# Mutating a minibinder against a Cyanovirin-N domain-containing protein

The starting design was a helical minibinder of 74 residues, modelled against a Cyanovirin-N domain-containing protein from Cordycipitaceae.

Starting design: MLSREERKKEIIEALKSGKFDEEFDEIVEEIMELVKGMTLKEKKKELTNLMKEGKLDMDQVEKLYKEVLKRFSQ

Target, possibly one domain of the full protein: MHFTTHLLAALAASAGAVSASAQCSNFLGSCSGMELRFLGDNGGEPWLHANGGCGDNNGGKSYGFFDLNSKFTNHNGNLAQSDEGGFGHSCRNIRYENGVLTAECGDNNGGTPTTSINLNEYICNINGQLECF

The predicted pose of the binder on its target:
Amino acid sequence: MHFTTHLLAALAASAGAVSASAQCSNFLGSCSGMELRFLGDNGGEPWLHANGGCGDNNGGKSYGFFDLNSKFTNHNGNLAQSDEGGFGHSCRNIRYENGVLTAECGDNNGGTPTTSINLNEYICNINGQLECF
Amino acid sequence: MLSREERKKEIIEALKSGKFDEEFDEIVEEIMELVKGMTLKEKKKELTNLMKEGKLDMDQVEKLYKEVLKRFSQ
Repeated sequence: MHFTTHLLAALAASAGAVSASAQCSNFLGSCSGMELRFLGDNGGEPWLHANGGCGDNNGGKSYGFFDLNSKFTNHNGNLAQSDEGGFGHSCRNIRYENGVLTAECGDNNGGTPTTSINLNEYICNINGQLECF
Repeated sequence: MLSREERKKEIIEALKSGKFDEEFDEIVEEIMELVKGMTLKEKKKELTNLMKEGKLDMDQVEKLYKEVLKRFSQ
């Protein structure tokens, strides 16, 4: 009689929770005074800034800031998270409210539809600094 | 002489030192040497990481970013 159970690997299949702890999200849980800042010349580049600080691992706070152009892109009039980055080059009226980045972004048809992305799903606080990975 | 990691450490310590304004030009020169040969995207990433590790406030970030970004385009 050959009935060896290989079912223990199936128990690990429900371990999708392991990946959830590695997600980079929810900076709003520990950062405050969130605002956009435009840095550099010629109108500047869009940066996210925690003017009220982000909690660090020592019970203190640090200035949290993040170069949004490094990790967010415009895909045919839609904001998206991507290492390509560069959304600020083809979007205008860039604004932030309550975790949501909104802009009018050029599409492939000559339009500039309004698009939004929830930054709280993509940006986290790591020891007082804003990250996206 | 100095490895990239040793130069990086020295820049970060200078940024933390409380002498940011006094040593500003020297800090900019050391950053330009550290990133020599990198692409623009890599240079921006390295600069951002230095500013975070140096624990700069936002006025210092604005000042340093503006100056170094100009140098990147020259």

The binder laid helices 3 and 4 across the target's strands. In the middle, its Thr48, Met51, Met58, Val61 and Tyr65 covered a largely hydrophobic patch formed by target Leu39, Trp47, His49 and Phe65. Around them, binder Lys44, Lys52, Glu62 and Lys66 made salt bridges to target Glu45, Glu131, Arg37 and Asp41, respectively.

All structures and effects on binding described here came from computation, not from experiment. Each design was made from the best design so far and compared with it, and mutations were carried forward only when they improved on it.

## L69I and K70R

Binder Leu69 grazed target Glu45, while its neighbour Lys70 had no lasting partner. Predicted affinity was essentially unchanged by L69I and K70R. Neither new side chain held a contact, suggesting that these conservative mutations lay outside the working interface.

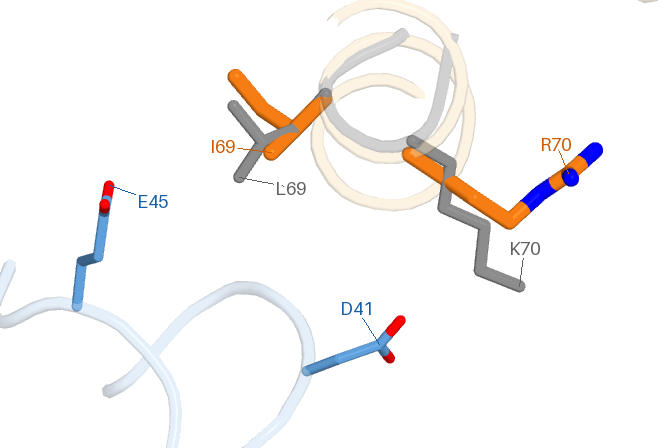
L69I and K70R are shown with old side chains in gray, new ones in orange, and target Asp41 and Glu45 in blue. Each close-up shows one of several predicted models, with close polar atoms joined by dashes; the text follows the consensus of the predictions, so the two can differ.

## M51V and L56M

Binder Met51 rested on target Trp47 and Phe65, and Leu56, in the binder's loop, brushed target Tyr63 and Phe65. Together, M51V and L56M were predicted to weaken binding greatly. No reliable pose emerged. Valine is short and favors helices less than methionine does, but either mutation could have been responsible.

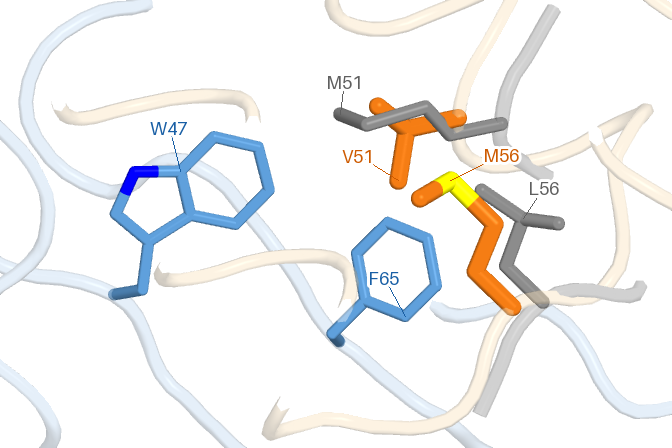
M51V and L56M appear with target Trp47 and Phe65.

## M51F and D57T

M51F replaced the same methionine, while D57T replaced an aspartate lying against target Tyr63. The design was neither superior nor inferior by the score. Both positions kept their partners. Binder Asp59 gained a salt bridge to target Arg37 as binder Lys52 lost its backbone hydrogen bond to target Gln129, changes that may have offset each other.

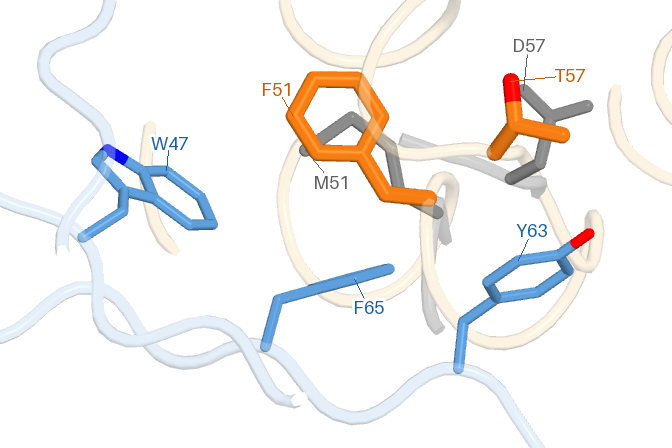
M51F and D57T are drawn with target Trp47, Tyr63 and Phe65.

## E62W and Y65V

Binder Glu62 paired with target Arg37 and touched Leu39. Binder Tyr65 lay against target Leu39, Trp47 and Glu45, hydrogen bonding to the last. With E62W and Y65V, predicted affinity fell sharply. The binder could not be placed with confidence, plausibly because a complementary charge and a broad aromatic contact disappeared together.

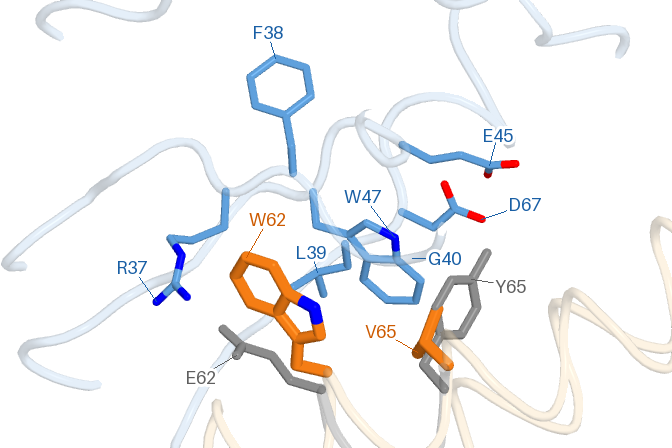
E62W and Y65V are shown among target residues including Arg37, Leu39, Glu45 and Trp47.

## E62D and Y65L

E62D shortened the acid facing target Arg37, and Y65L replaced the tyrosine bonded to target Glu45. The pair was predicted to destabilize the complex. Binder Asp62 kept the salt bridge and Leu65 still met target Leu39 and Trp47, but leucine has no hydroxyl to offer Glu45. The pose shifted, taking binder Thr48 and Met51 off target Trp47. New contacts from binder Lys44 and Leu69 apparently did not compensate.

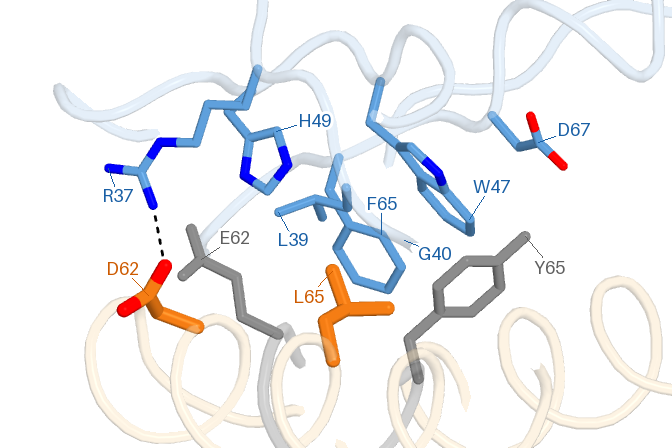
E62D and Y65L appear with target residues including Arg37, Leu39, Trp47 and Asp67.

## L56F and E62D

L56F enlarged the loop leucine near target Tyr63 and Phe65, and E62D again shortened the partner of target Arg37. A large reduction in affinity was expected. This time binder Asp62 touched target Leu39 but made no salt bridge, while binder Phe56 only skimmed target Tyr63. Aspartate may be too short to hold the arginine dependably.

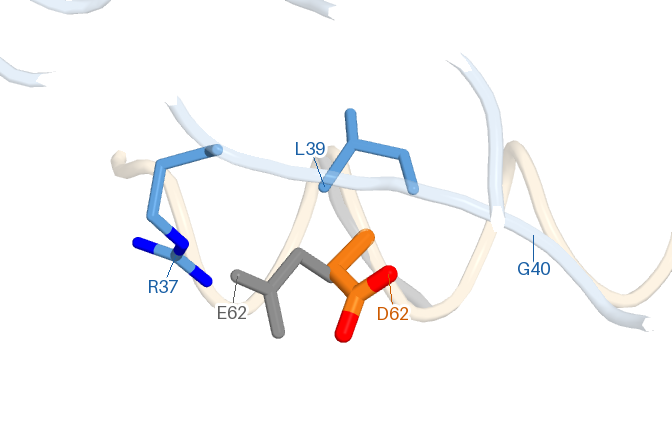
E62D is shown beside target Arg37, Leu39 and Gly40.

## K52L and M58Y

Besides its salt bridge, binder Lys52 contacted target Phe65 and hydrogen bonded with Gln129 and the Leu130 backbone. Binder Met58 sat among target Arg37, Leu39, His49 and Phe65. The design carrying K52L and M58Y was far inferior by the score and gave no trustworthy pose. Leucine cannot reproduce the polar bonds of a lysine side chain, and burying the tyrosine hydroxyl may have added a cost.

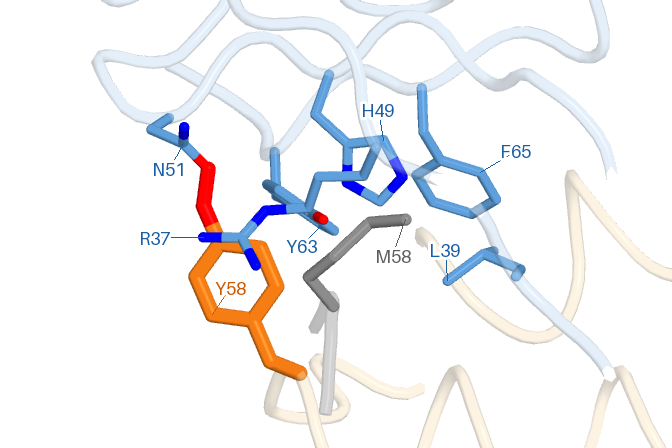
M58Y is drawn among target residues including Arg37, Leu39, His49 and Phe65.

## L56F and L69V

Both binder leucines made only glancing contacts, Leu56 with target Tyr63 and Phe65, and Leu69 with target Glu45. L56F with L69V was predicted to destabilize the complex severely. Binder Phe56 hardly reached the target and Val69 held no contact, while binder Met58 exchanged target Leu39 for Tyr63. The bulkier loop residue may have disturbed the packing nearby.

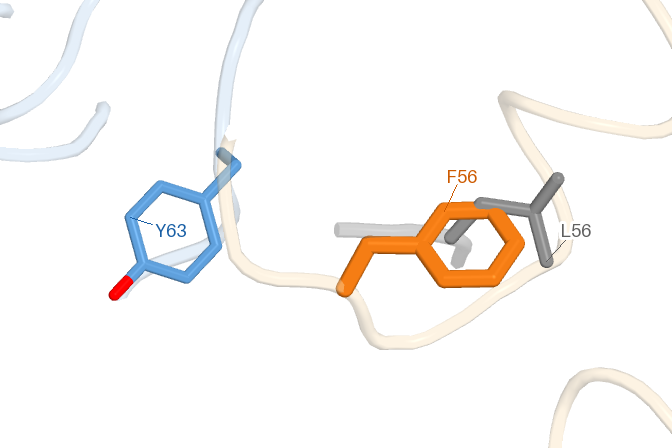
L56F appears with target Tyr63.

## M51Q and L56I

M51Q put an amide where methionine had met target Trp47 and Phe65, and L56I exchanged the lightly engaged loop leucine for its isomer. Predicted binding stayed about level. Binder Gln51 kept only target Phe65, but binder Met58 now reached target Trp47, and binder Asp59 paired with target Arg37, perhaps making up the difference. The isoleucine preserved the leucine's faint contacts.

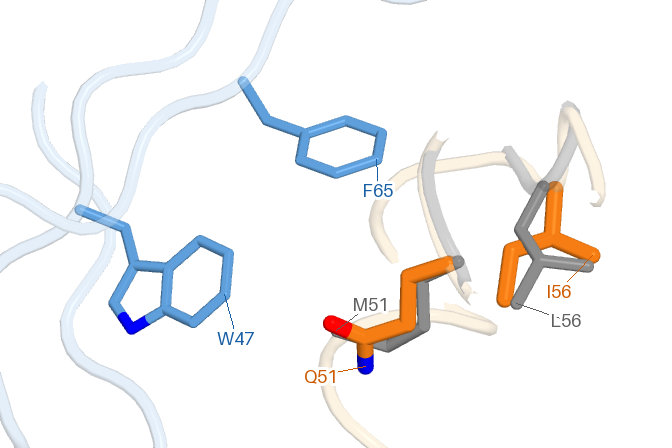
M51Q and L56I are shown with target Trp47 and Phe65.

## K8R and D57T

Binder Lys8, in helix 1, had no regular contact with the target, whereas binder Asp57 leaned on target Tyr63. K8R and D57T were expected to leave affinity much as it was. Threonine again maintained the tyrosine contact, which seemed not to require a negative charge.

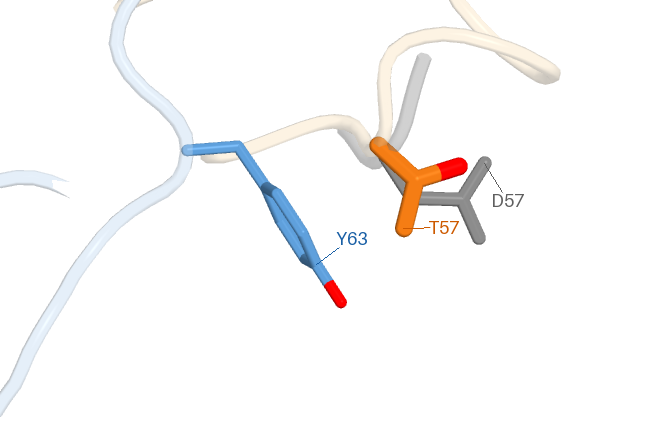
D57T is drawn beside target Tyr63.

## M58F and L69V

M58F replaced the methionine surrounded by target Arg37, Leu39, His49 and Phe65, and L69V trimmed the leucine near target Glu45. These mutations were predicted to strengthen binding, and both were carried forward in the new best design so far.

Binder Phe58 met the same partners as methionine, while Val69 made no persistent contact. A rigid aromatic ring may fill this site more fully and give up less flexibility on binding, although neither mutation was tested alone.

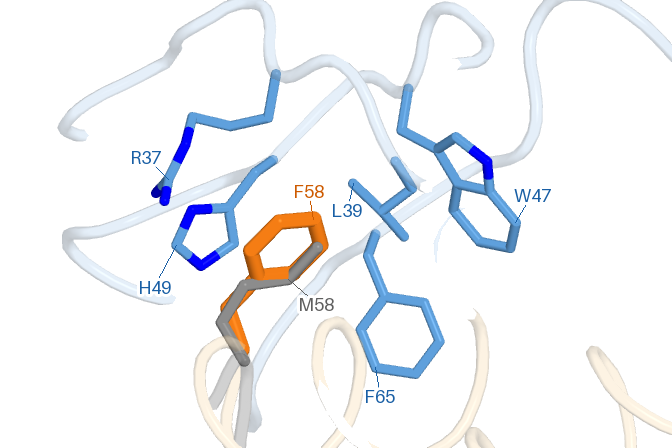
M58F is shown among target Arg37, Leu39, Trp47, His49 and Phe65.

## L56N and E62Y

L56N made the loop residue near target Tyr63 polar, and E62Y replaced the acid paired with target Arg37. Predicted affinity fell far below that of the best design so far, and the pose was uncertain. Loss of the charge pair, an altered loop, or both could account for this.

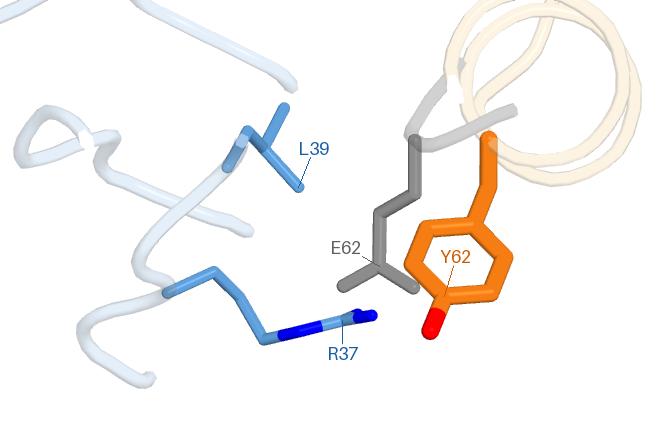
E62Y appears with target Arg37 and Leu39.

## M51K and L56Y

M51K introduced a charge where methionine covered target Trp47 and Phe65, and L56Y put a ring at the loop position bordering target Tyr63. The combination was expected to reduce affinity greatly. No dependable pose was available to explain why, though burying a lysine and crowding the loop were both possible costs.

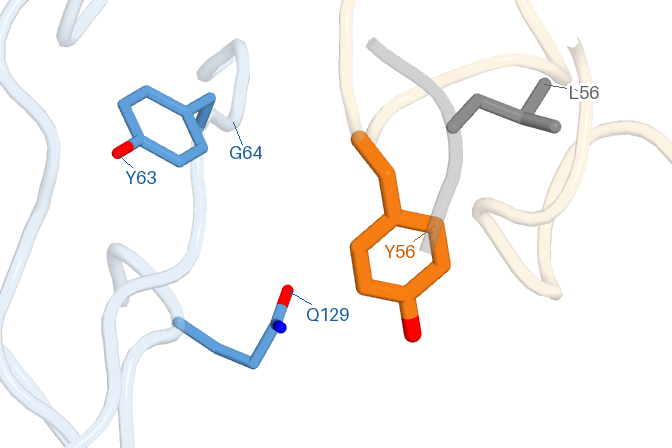
L56Y is drawn with target Tyr63, Gly64 and Gln129.

## K41H and D57I

In the best design so far, binder Lys41 hydrogen bonded to the backbone of target Asp83, and binder Asp57 touched target Tyr63. K41H and D57I gave a design that was inferior by the score. Isoleucine retained the tyrosine contact, but histidine lost hold of the target, suggesting that the reach of lysine mattered.

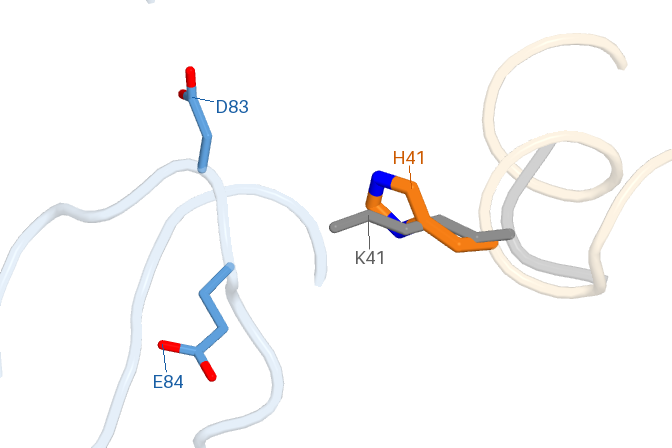
K41H is shown with target Asp83 and Glu84.

## K55Q and L56Y

Binder Lys55 lightly touched target Ser62 and Tyr63, much as binder Leu56 did Tyr63 and Phe65. K55Q with L56Y was predicted to weaken binding substantially, even though binder Tyr56 gained a backbone hydrogen bond to target Tyr63. The contacts did not explain the loss, but it matched the earlier designs with a ring at position 56.

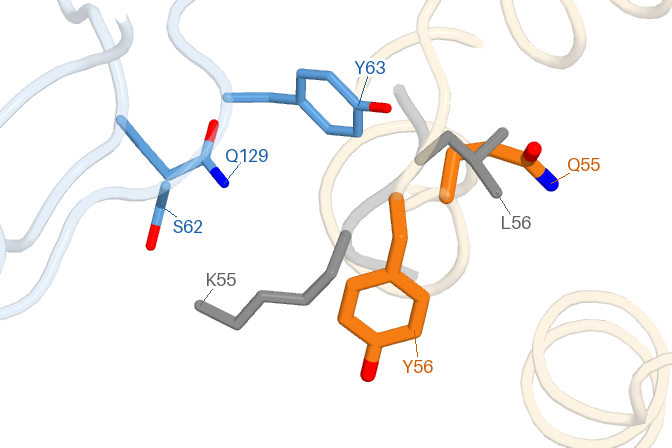
K55Q and L56Y appear with target Ser62, Tyr63 and Gln129.

## V28A and K45D

Neither Val28, in binder helix 2, nor Lys45, in helix 3, consistently touched the target. V28A and K45D were predicted to stabilize the complex, and this became the best design so far.

Binder Lys41 gained a hydrogen bond to the backbone of target Ser70 and a contact with Glu84, while binder Phe58 reached target Trp47. Binder Ala28 made no contact, and Asp45 lay near target Asp67, a normally unfavorable pairing of like charges. The benefit was therefore probably indirect, perhaps a subtle resettling of the helices, and could not be assigned to either mutation.

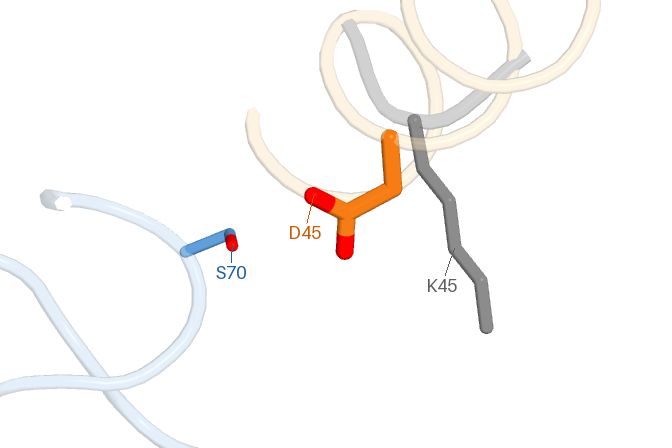
K45D is drawn with target Ser70.

## K44S and M51F

Binder Lys44 formed a salt bridge with target Glu45, and binder Met51 lay over target Trp47 and Phe65. After K44S and M51F, predicted affinity fell steeply. Phenylalanine kept both aromatic partners, but serine made no stable contact, and binder Tyr65 also lost its hydrogen bond to target Glu45. Since M51F had been tolerated in an earlier background, K44S was the likelier cause.

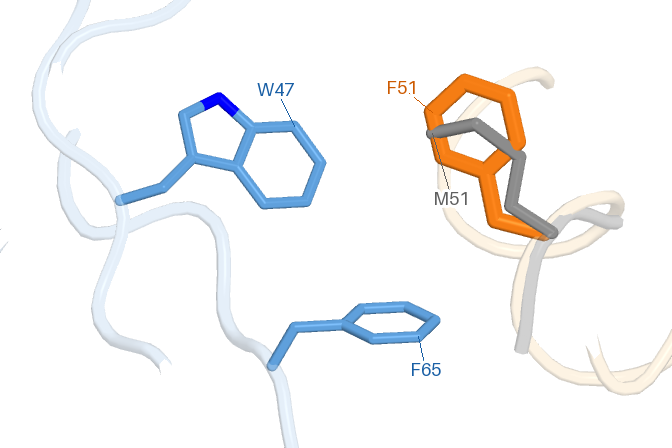
M51F is shown with target Trp47 and Phe65.

## K52R and E62D

Both mutations preserved charge, K52R at the lysine bound to target Gln129, Leu130 and Glu131, and E62D at the partner of target Arg37. By the score, the design was far inferior. Binder Arg52 kept most contacts but lost the backbone hydrogen bond to target Gln129, and binder Asp62 lost the salt bridge. Binder Lys41 also gave up its newly gained contacts. Side-chain length and shape appeared to matter alongside charge.

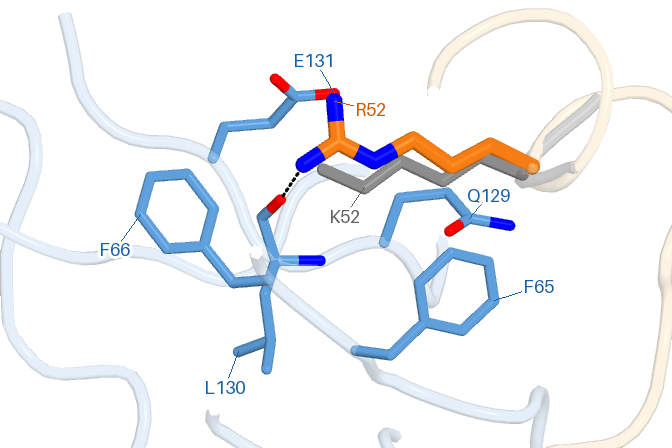
K52R appears with target Phe65, Phe66, Gln129, Leu130 and Glu131.

## F58G and K66H

F58G removed the ring nestled among target Arg37, Leu39, Trp47, His49 and Phe65. K66H replaced a lysine that touched target Gly40 and paired with Asp41. The mutations were expected to reduce affinity. Glycine left only faint contacts, and histidine made a hydrogen bond in place of the salt bridge. New contacts from binder Asp59 to target Arg37 and binder Val61 to target His49 may have cushioned the loss.

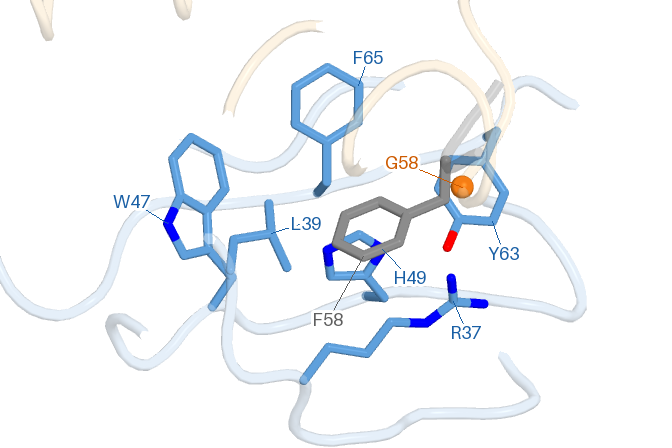
F58G is drawn among target Arg37, Leu39, Trp47, His49, Tyr63 and Phe65.

## The final design: V28A, K45D, M58F and L69V

The best design overall combined V28A, K45D, M58F and L69V. It was predicted to bind far more strongly than the starting design, and its interface was modelled with confidence.

Final design: MLSREERKKEIIEALKSGKFDEEFDEIAEEIMELVKGMTLKEKKDELTNLMKEGKLDFDQVEKLYKEVVKRFSQ

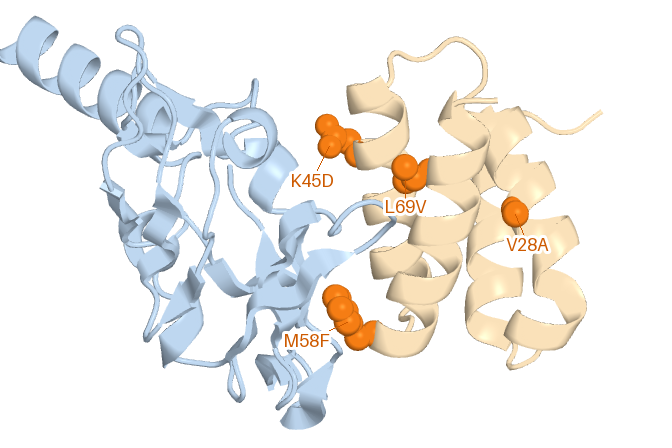
The final complex is shown with the target in pale blue, the binder in pale orange, and side chains that differ from the start as orange spheres.

## What this target wants from a binder

The predictions favored a hydrophobic centre over target Leu39, Trp47, His49 and Phe65. On the binder, this meant phenylalanine at 58, supported by Thr48, Met51 and Val61, and tyrosine at 65, whose hydroxyl could reach target Glu45. Binder position 51 also tolerated phenylalanine or glutamine in some combinations, and position 57 tolerated threonine.

Around that centre, they favored long, charged side chains: binder lysines at 44, 52 and 66 for target Glu45, Glu131 and Asp41, another at 41 for the target backbone at Ser70 and Asp83, and glutamate at 62 for target Arg37.

The changes to avoid were shortening or neutralizing those charged residues, removing the binder's rings at 58 or 65, and putting an aromatic residue at 56, where only leucine and isoleucine appeared in designs that held their predicted affinity. Because the mutations came in pairs, these preferences for individual positions remain inferences.